A phenylalanine in one of the target's loops is the most distinctive residue of this site, with several of the binder's hydrophobic side chains gathered around it. The target is a bacterial orphan protein, possibly just one domain of it, and the binder is a 122-residue nanobody.

Target sequence: MDLYYVNNNSQTTGEHEVHKNGCNFMPSNKAELGMHSTCSSAVQKAKNIYPNVDGCKFCIPNCHTR

Starting nanobody: QVQLQESGGGLVQAGGSLRLSCAASGTILSDYATGWYRQAPGKERELVAGIYIDGNTGYADSVKGRFTISRDNAKNTVYLQMNSLKPEDTAVYYCAVSKNDDFLYEYDFDYWGQGTQVTVSS

Folding the sequences together gives this model.
């Protein structure tokens, strides 16, 4: 179980990026997604806040689709 | 028109230090996230360090503890202080800025500098 966040700022693609706690590149402007056992669970939770999301390439590469 | 100019590169022996500068004209750097990237011959360009609009910083694992990014708003310049340099740090270093307050991906950057060469001899 890890704590996850979603960046409130969108990228040029319109996507909001999901990060796991401890990410080297954690943004300051973020919403807490709570504890999740997989990054897929956290990404799905983030879709309740923003319609377009993706996982951080650096901290959750298995959930990064770009 | 926004322009970014890197400087401070050069030849240095392993264990040495260099300070790179990224000076901007035509914009205010405090309105952008700034990233430093590097590209060694035959390799992909890789993220080294970044600074968000609010001043929060991030570092790649390979440089963490050795490199420090900072921004001087009065000089409209972002710096990369590189200490304990290794031959593996040899690359062309680029600064880039993004108005989306993100420095993680090349496709998010609005402007790139032309690059400055850093060569670390053993």
């Amino acid at each position: 179980m890890d704590l996850y966040y979603v960046n409130n700022n969108s990228q040029t693609t319109g996507e909001h990026e999901v990060h796991k706690n401890g990410c080297n590149f954690m943004p300051s402007n973020k919403a807490e997604l709570g504890m999740h056992s997989t990054c897929s669970s956290a990404v799905q939770k983030a879709k309740n806040i923003y319609p377009n999301v993706d996982g951080c390439k650096f901290c959750i590469p298995n959930c990064h689709t770009r | 028109q926004v322009q970014l100019q890197e400087s401070g590169g050069g030849l240095v022996q392993a264990g040495g230090s260099l300070r790179l500068s990224c000076a901007a004209s035509g914009t205010i750097l405090s309105d952008y996230a700034t990233g430093w990237y590097r590209q060694a011959p035959g390799k992909e360009r890789e993220l080294v360090a970044g600074i968000y609009i609010d001043g929060n910083t991030g570092y790649a694992d390979s440089v963490k503890g050795r490199f420090t990014i900072s921004r001087d708003n009065a000089k409209n310049t972002v710096y990369l202080q590189m200490n304990s340099l290794k031959p593996e740090d040899t690359a062309v270093y680029y600064c880039a800025v993004s108005k989306n307050d993100d420095f993680l991906y090349e496709y998010d950057f609005d402007y790139w500098g032309q690059g400055t060469q850093v060569t670390v001899s053993s």

All structures and effects on binding described here are computed, not measured. Residues are numbered sequentially along each chain, without an antibody numbering scheme.

That phenylalanine is the target's F25. The nanobody's framework and CDR2 cover the target loop from N24 to S28, while its CDR3 reaches from F25 across to the loop from N9 to T13. The starting nanobody is the current lead, and each design is made from and compared with whichever lead stands at the time.

## Design 1: position 100

The edit N to D at position 100 is predicted to reduce binding. In the current lead, this CDR3 asparagine only grazes the target's N9, S10, Q11 and T12. With aspartate, the complex cannot be modelled reliably, so the new contacts are unknown. Added negative charge may be unwelcome in a CDR3 that is already acidic.

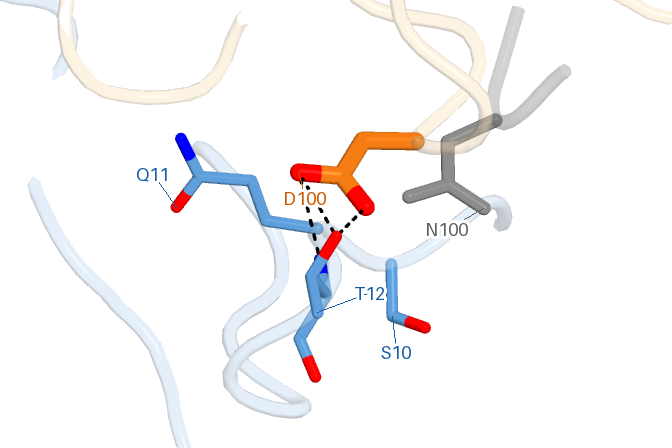
N to D at position 100 near the target's S10, Q11 and T12, with the old side chain gray, the new one orange and target residues blue. Each close-up shows one of several predicted models, with close polar atoms joined by dashes; only those that persist from model to model count as bonds in the text.

## Design 2: positions 100 and 105

Combining N to Q at position 100 with Y to R at position 105 compromises predicted affinity. The binder's Y105 lies against the target's Q11, E17, K57 and H64, and hydrogen-bonds to E17 and the K57 backbone. Arginine might seem a natural partner for E17, but no dependable pose emerges, and the blame cannot be divided between these CDR3 edits.

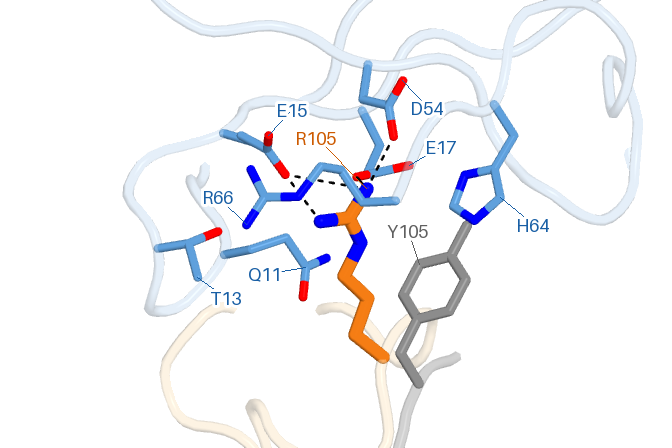
Y to R at position 105, with the target's Q11, T13, E15, E17, D54, H64 and R66.

## Design 3: position 54

With D to N at position 54, modelled affinity is lower than the current lead's. This CDR2 aspartate hydrogen-bonds to the target's S28, whereas asparagine hardly reaches it. The binder's N56 also loses its bonds to S28 and the M26 backbone, and D101 its bond to the target's N9, although D108 gains one to Q11. A carboxylate is a stronger acceptor than an amide and may steady this part of CDR2.

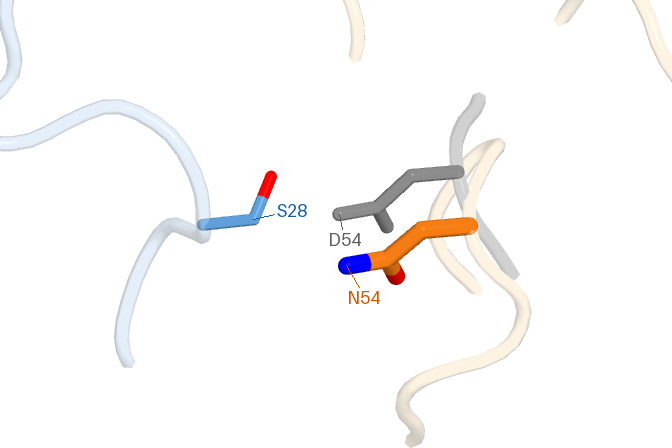
D to N at position 54, beside the target's S28.

## Design 4: position 103

The takeaway for F to L at position 103 is that predicted binding deteriorates. The CDR3 phenylalanine rests against the target's F25, and with leucine the binder's placement becomes uncertain. Leucine is still hydrophobic, so the ring's size or flat face probably matters.

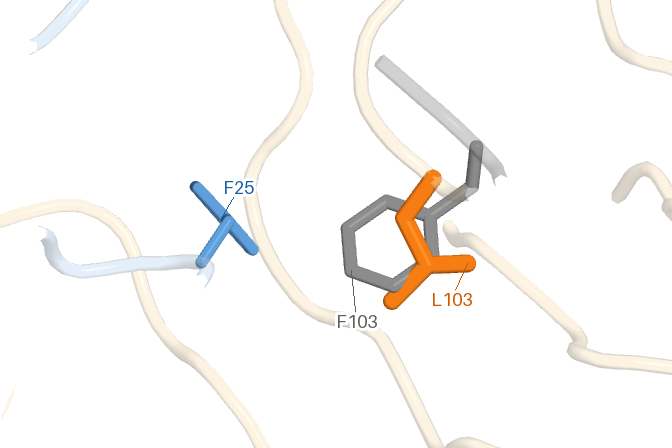
F to L at position 103, beside the target's F25.

## Design 5: position 100

Given N to L at position 100, the expectation is diminished binding. Leucine replaces an amide that skims the target's N9 to T12 with a nonpolar group of similar shape, and the resulting pose is too uncertain to read. Hydrophobicity alone does not appear to be enough here.

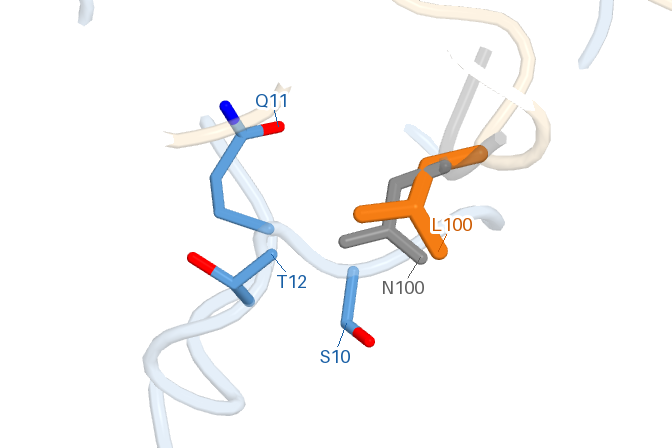
N to L at position 100, with the target's S10, Q11 and T12.

## Design 6: positions 56 and 101

The joint effect of N to K at position 56 and D to F at position 101 is a predicted reduction in binding. In CDR2, N56 hydrogen-bonds to the target's S28 and M26 backbone, while in CDR3, D101 bonds to the target's N9. Both short polar side chains give way to larger ones, and no trustworthy arrangement is found. Either edit could be responsible.

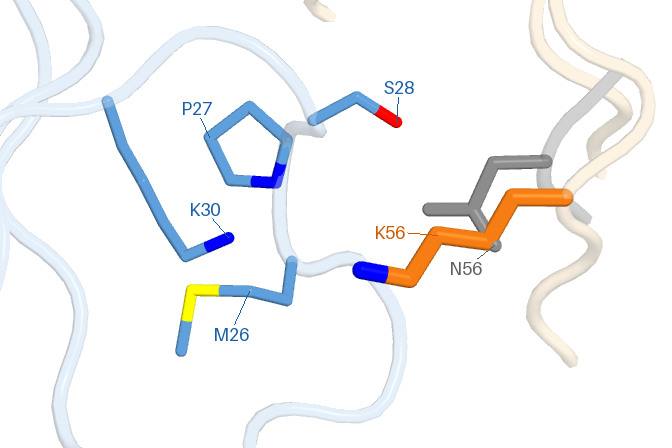
N to K at position 56, with the target's M26, P27, S28 and K30.

## Design 7: position 58

For G to F at position 58, computed affinity is severely compromised. This CDR2 glycine sits at the fringe of the target's N24 and F25. A ring here might be imagined stacking against F25, but the model cannot settle on a complex. Glycine may be leaving room that the target loop needs.

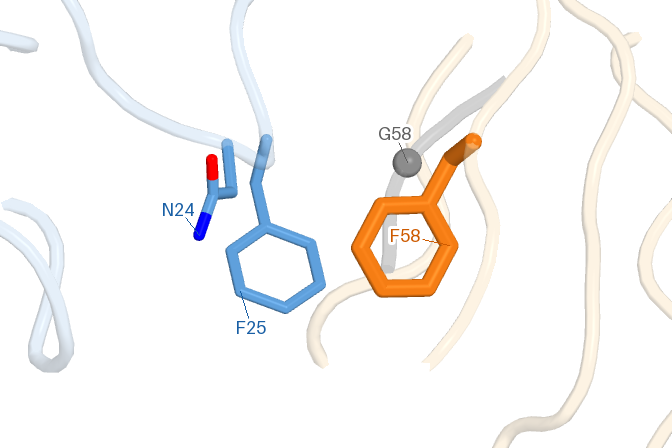
G to F at binder position 58, with the target's N24 and F25.

## Design 8: position 100

With N to I at position 100, modelled affinity is much higher. Where asparagine only brushed the target loop, isoleucine nestles against its Q11 and T12. The binder's D108 adds a hydrogen bond to Q11 and contact with T12. Its D102 now bonds to the target's N7 and escapes the like charge of E17, though D101 gives up its bond to N9.

Polar residues such as glutamine and threonine still offer carbon surfaces for packing. Since leucine fared worse, shape seems decisive: isoleucine branches nearer the backbone, which may suit the space or restrain CDR3. This design becomes the current lead.

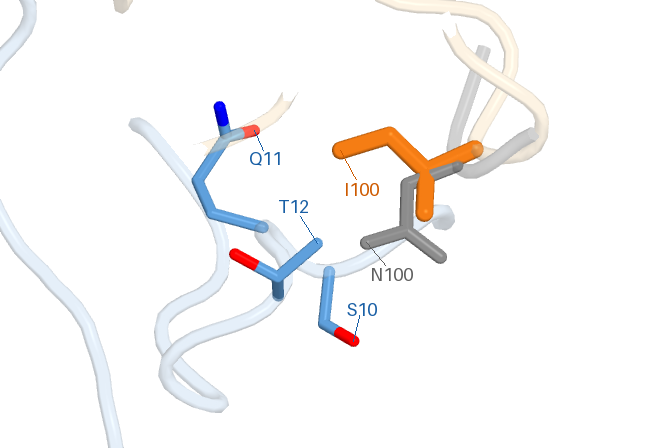
N to I at position 100, with the target's S10, Q11 and T12.

## Design 9: positions 100 and 105

Taking I to F at position 100 together with Y to F at position 105, predicted binding deteriorates sharply. The first edit puts a bulky ring where isoleucine fitted against the target's Q11 and T12. The second removes the hydroxyl that lets tyrosine hydrogen-bond to partners such as the target's E17. With no reliable pose, either or both may be at fault.

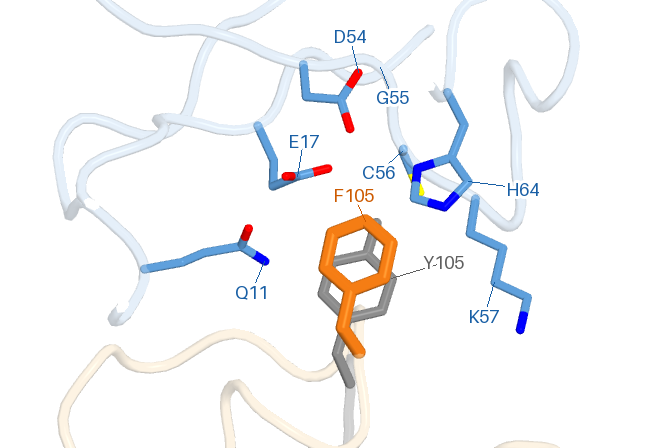
Y to F at position 105, with the target's Q11, E17, D54, G55, C56, K57 and H64.

## Design 10: position 105

Given Y to E at position 105, binding is expected to be greatly diminished. Glutamate has no ring to lay against the target's Q11, K57 and H64, and it would bring negative charge toward E17. Both are plausible costs, though the modelled complex is too doubtful to confirm them. The current lead keeps its tyrosine.

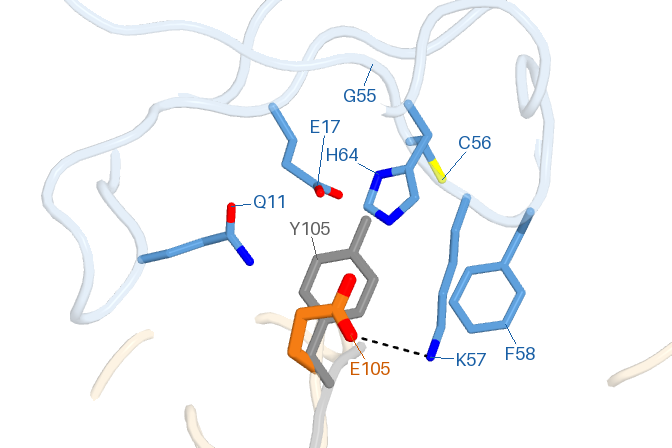
Y to E at position 105, with the target's Q11, E17, G55, C56, K57, F58 and H64.

## Design 11: positions 59 and 102

The effect of Y to W at position 59 with D to Y at position 102 is a large predicted reduction in binding. The binder's Y59, in CDR2, lightly meets the target's N24 and F25, and its D102, in CDR3, hydrogen-bonds to N7. Both edits add bulk, so crowding is possible, but there is no credible pose to show where.

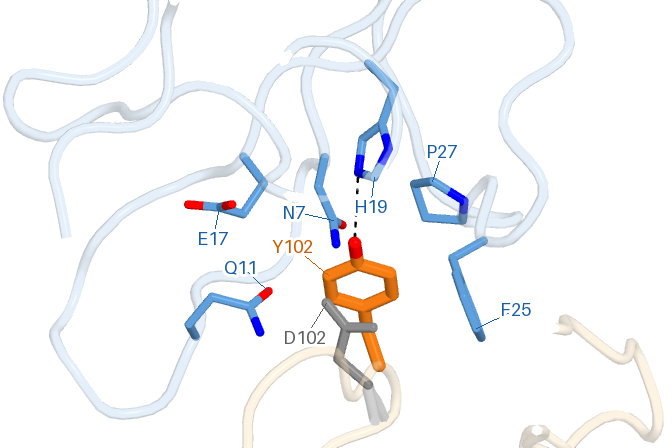
D to Y at position 102, with the target's N7, Q11, E17, H19, F25 and P27.

## Design 12: positions 102 and 109

Pairing D to N at position 102 with F to I at position 109 improves predicted affinity. Position 102 exchanges its hydrogen bond to the target's N7 for glancing contact with N7 and Q11. Position 109, also in CDR3, has no lasting target contact before or after. The binder's N56 loses its bond to S28, and I100 and D108 lose packing against T12.

These contacts do not explain the gain. Reduced negative charge or a changed loop shape might, but neither edit can be credited alone. Both carry forward into the current lead.

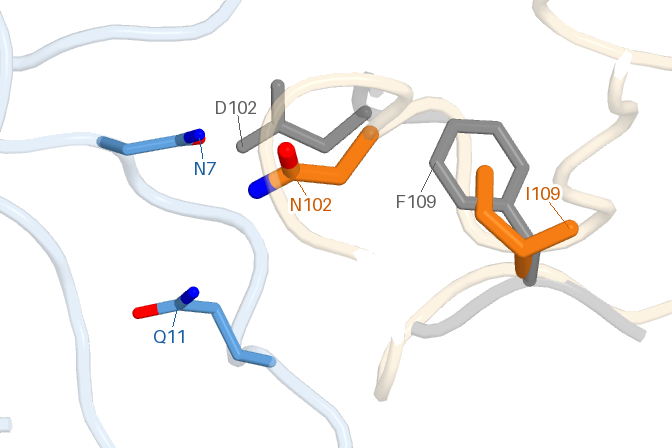
D to N at position 102 and F to I at position 109, with the target's N7 and Q11.

## Design 13: position 52

With Y to E at position 52, modelled affinity is higher. The CDR2 tyrosine lay against the target's M26 and P27 and hydrogen-bonded to the F25 backbone. Glutamate keeps the P27 contact and bonds to the S28 backbone instead. The binder's N56 now leans on S28 and I100 regains T12, while the Y59 backbone loses a bond to the target's N24.

A carboxylate is a good acceptor for a backbone NH, and the slimmer side chain may let CDR2 settle more comfortably. The edit joins the current lead.

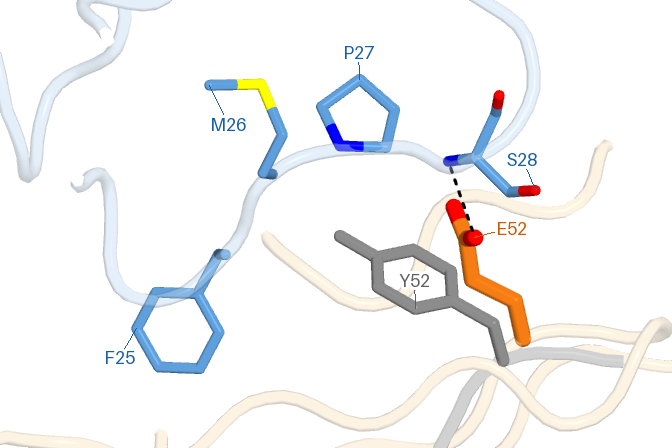
Y to E at position 52, with the target's F25, M26, P27 and S28.

## Design 14: position 102

The takeaway for N to K at position 102 is that predicted binding deteriorates greatly. Asparagine made only faint contact with the target's N7 and Q11. Lysine stretches along N9, S10 and Q11 and hydrogen-bonds to the N9 backbone, and the binder's D108 recovers contact with T12. The added contacts do not account for the loss, a reminder that touching more of the target need not help. Length or positive charge may be the cost.

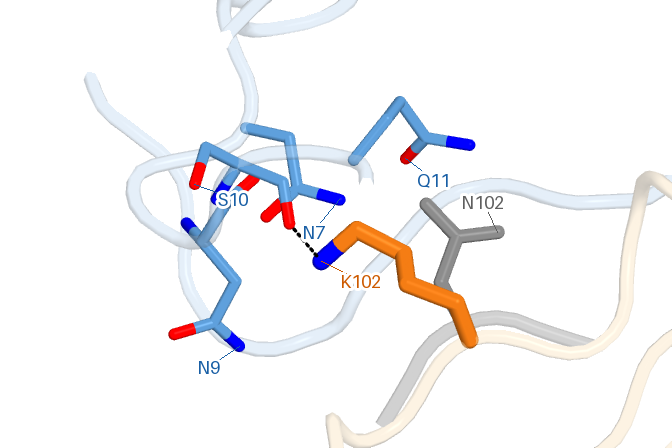
N to K at position 102, with the target's N7, N9, S10 and Q11.

## Design 15: position 105

Given Y to L at position 105, much weaker binding is expected. Leucine contacts the target's K57 and F58, but abandons Q11, E17 and H64 and cannot make tyrosine's side-chain hydrogen bonds. The neighbouring binder residue L104 also comes away from the target's F25 and F58. New bonds from the binder's E52, D101 backbone and N102 to the target's S28, N9 and N7, respectively, do not compensate. Tyrosine seems both to grip the target and to position its neighbour.

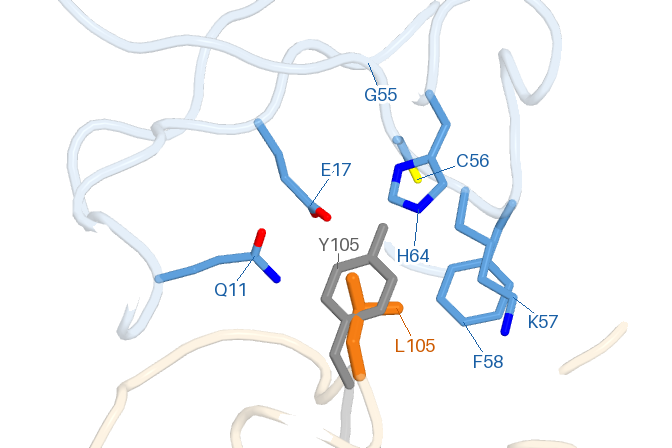
Y to L at position 105, with the target's Q11, E17, G55, C56, K57, F58 and H64.

## Design 16: position 53

The predicted effect of I to K at position 53 is about neutral. Neither side chain at this CDR2 position keeps steady contact with the target, which probably explains why so different a residue is tolerated. The edit is not carried forward.

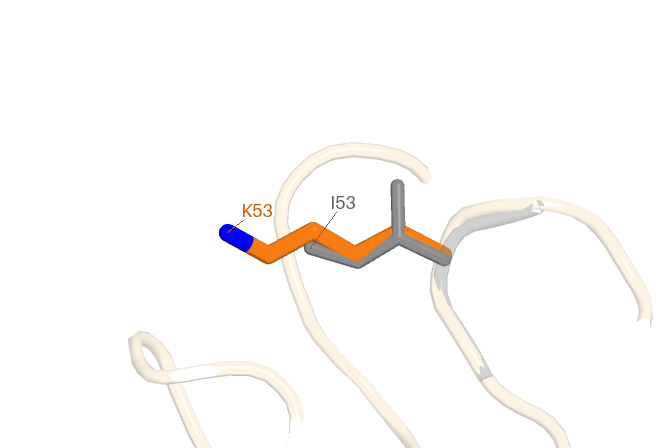
I to K at position 53, with no target residue close enough to be drawn.

## What this target wants from a binder

The best overall is design 13, which carries Y to E at position 52, N to I at position 100, D to N at position 102 and F to I at position 109. Its predicted binding is far better than the starting nanobody's, and its interface is modelled with confidence.

Final nanobody: QVQLQESGGGLVQAGGSLRLSCAASGTILSDYATGWYRQAPGKERELVAGIEIDGNTGYADSVKGRFTISRDNAKNTVYLQMNSLKPEDTAVYYCAVSKIDNFLYEYDIDYWGQGTQVTVSS

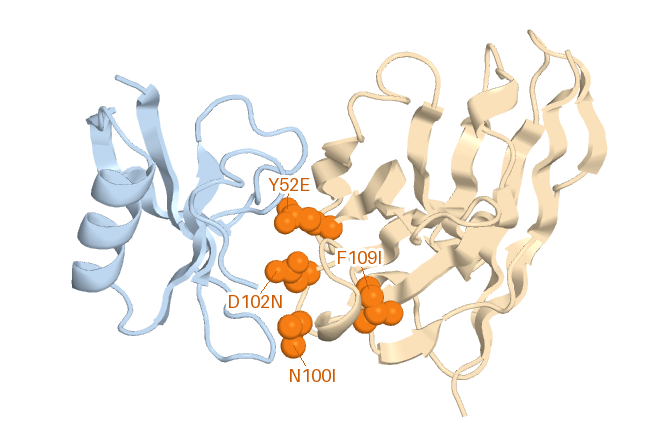
The whole final complex, with the target pale blue, the binder pale orange and the side chains that differ from the start as orange spheres.

The predictions favor hydrophobic cover for the target's F25 and F58, supplied by the binder's L47 and L104, with the aromatic F103 against F25. At binder position 105 they favor tyrosine, which offers a ring for packing and a hydroxyl for bonding near the target's E17 and K57. At position 100 they favor isoleucine specifically, set against the target's Q11 and T12.

Along the target's M26 to S28, the preferred partners are polar: the binder's E52, D54 and N56, although position 56 was never edited alone. The binder's framework residues D61 and K64 bond to the target's N24, and its Y107 and D108 hold the target's Q11 to T13, with Y107 also reaching R66. These residues, like L47 and L104, were never varied.

The predictions argue against bulk at binder position 58, lysine at 102, aspartate or leucine at 100, neutralizing D54, and giving up the rings at 103 or 105. A small polar residue appears to suit position 102, even when it makes little contact.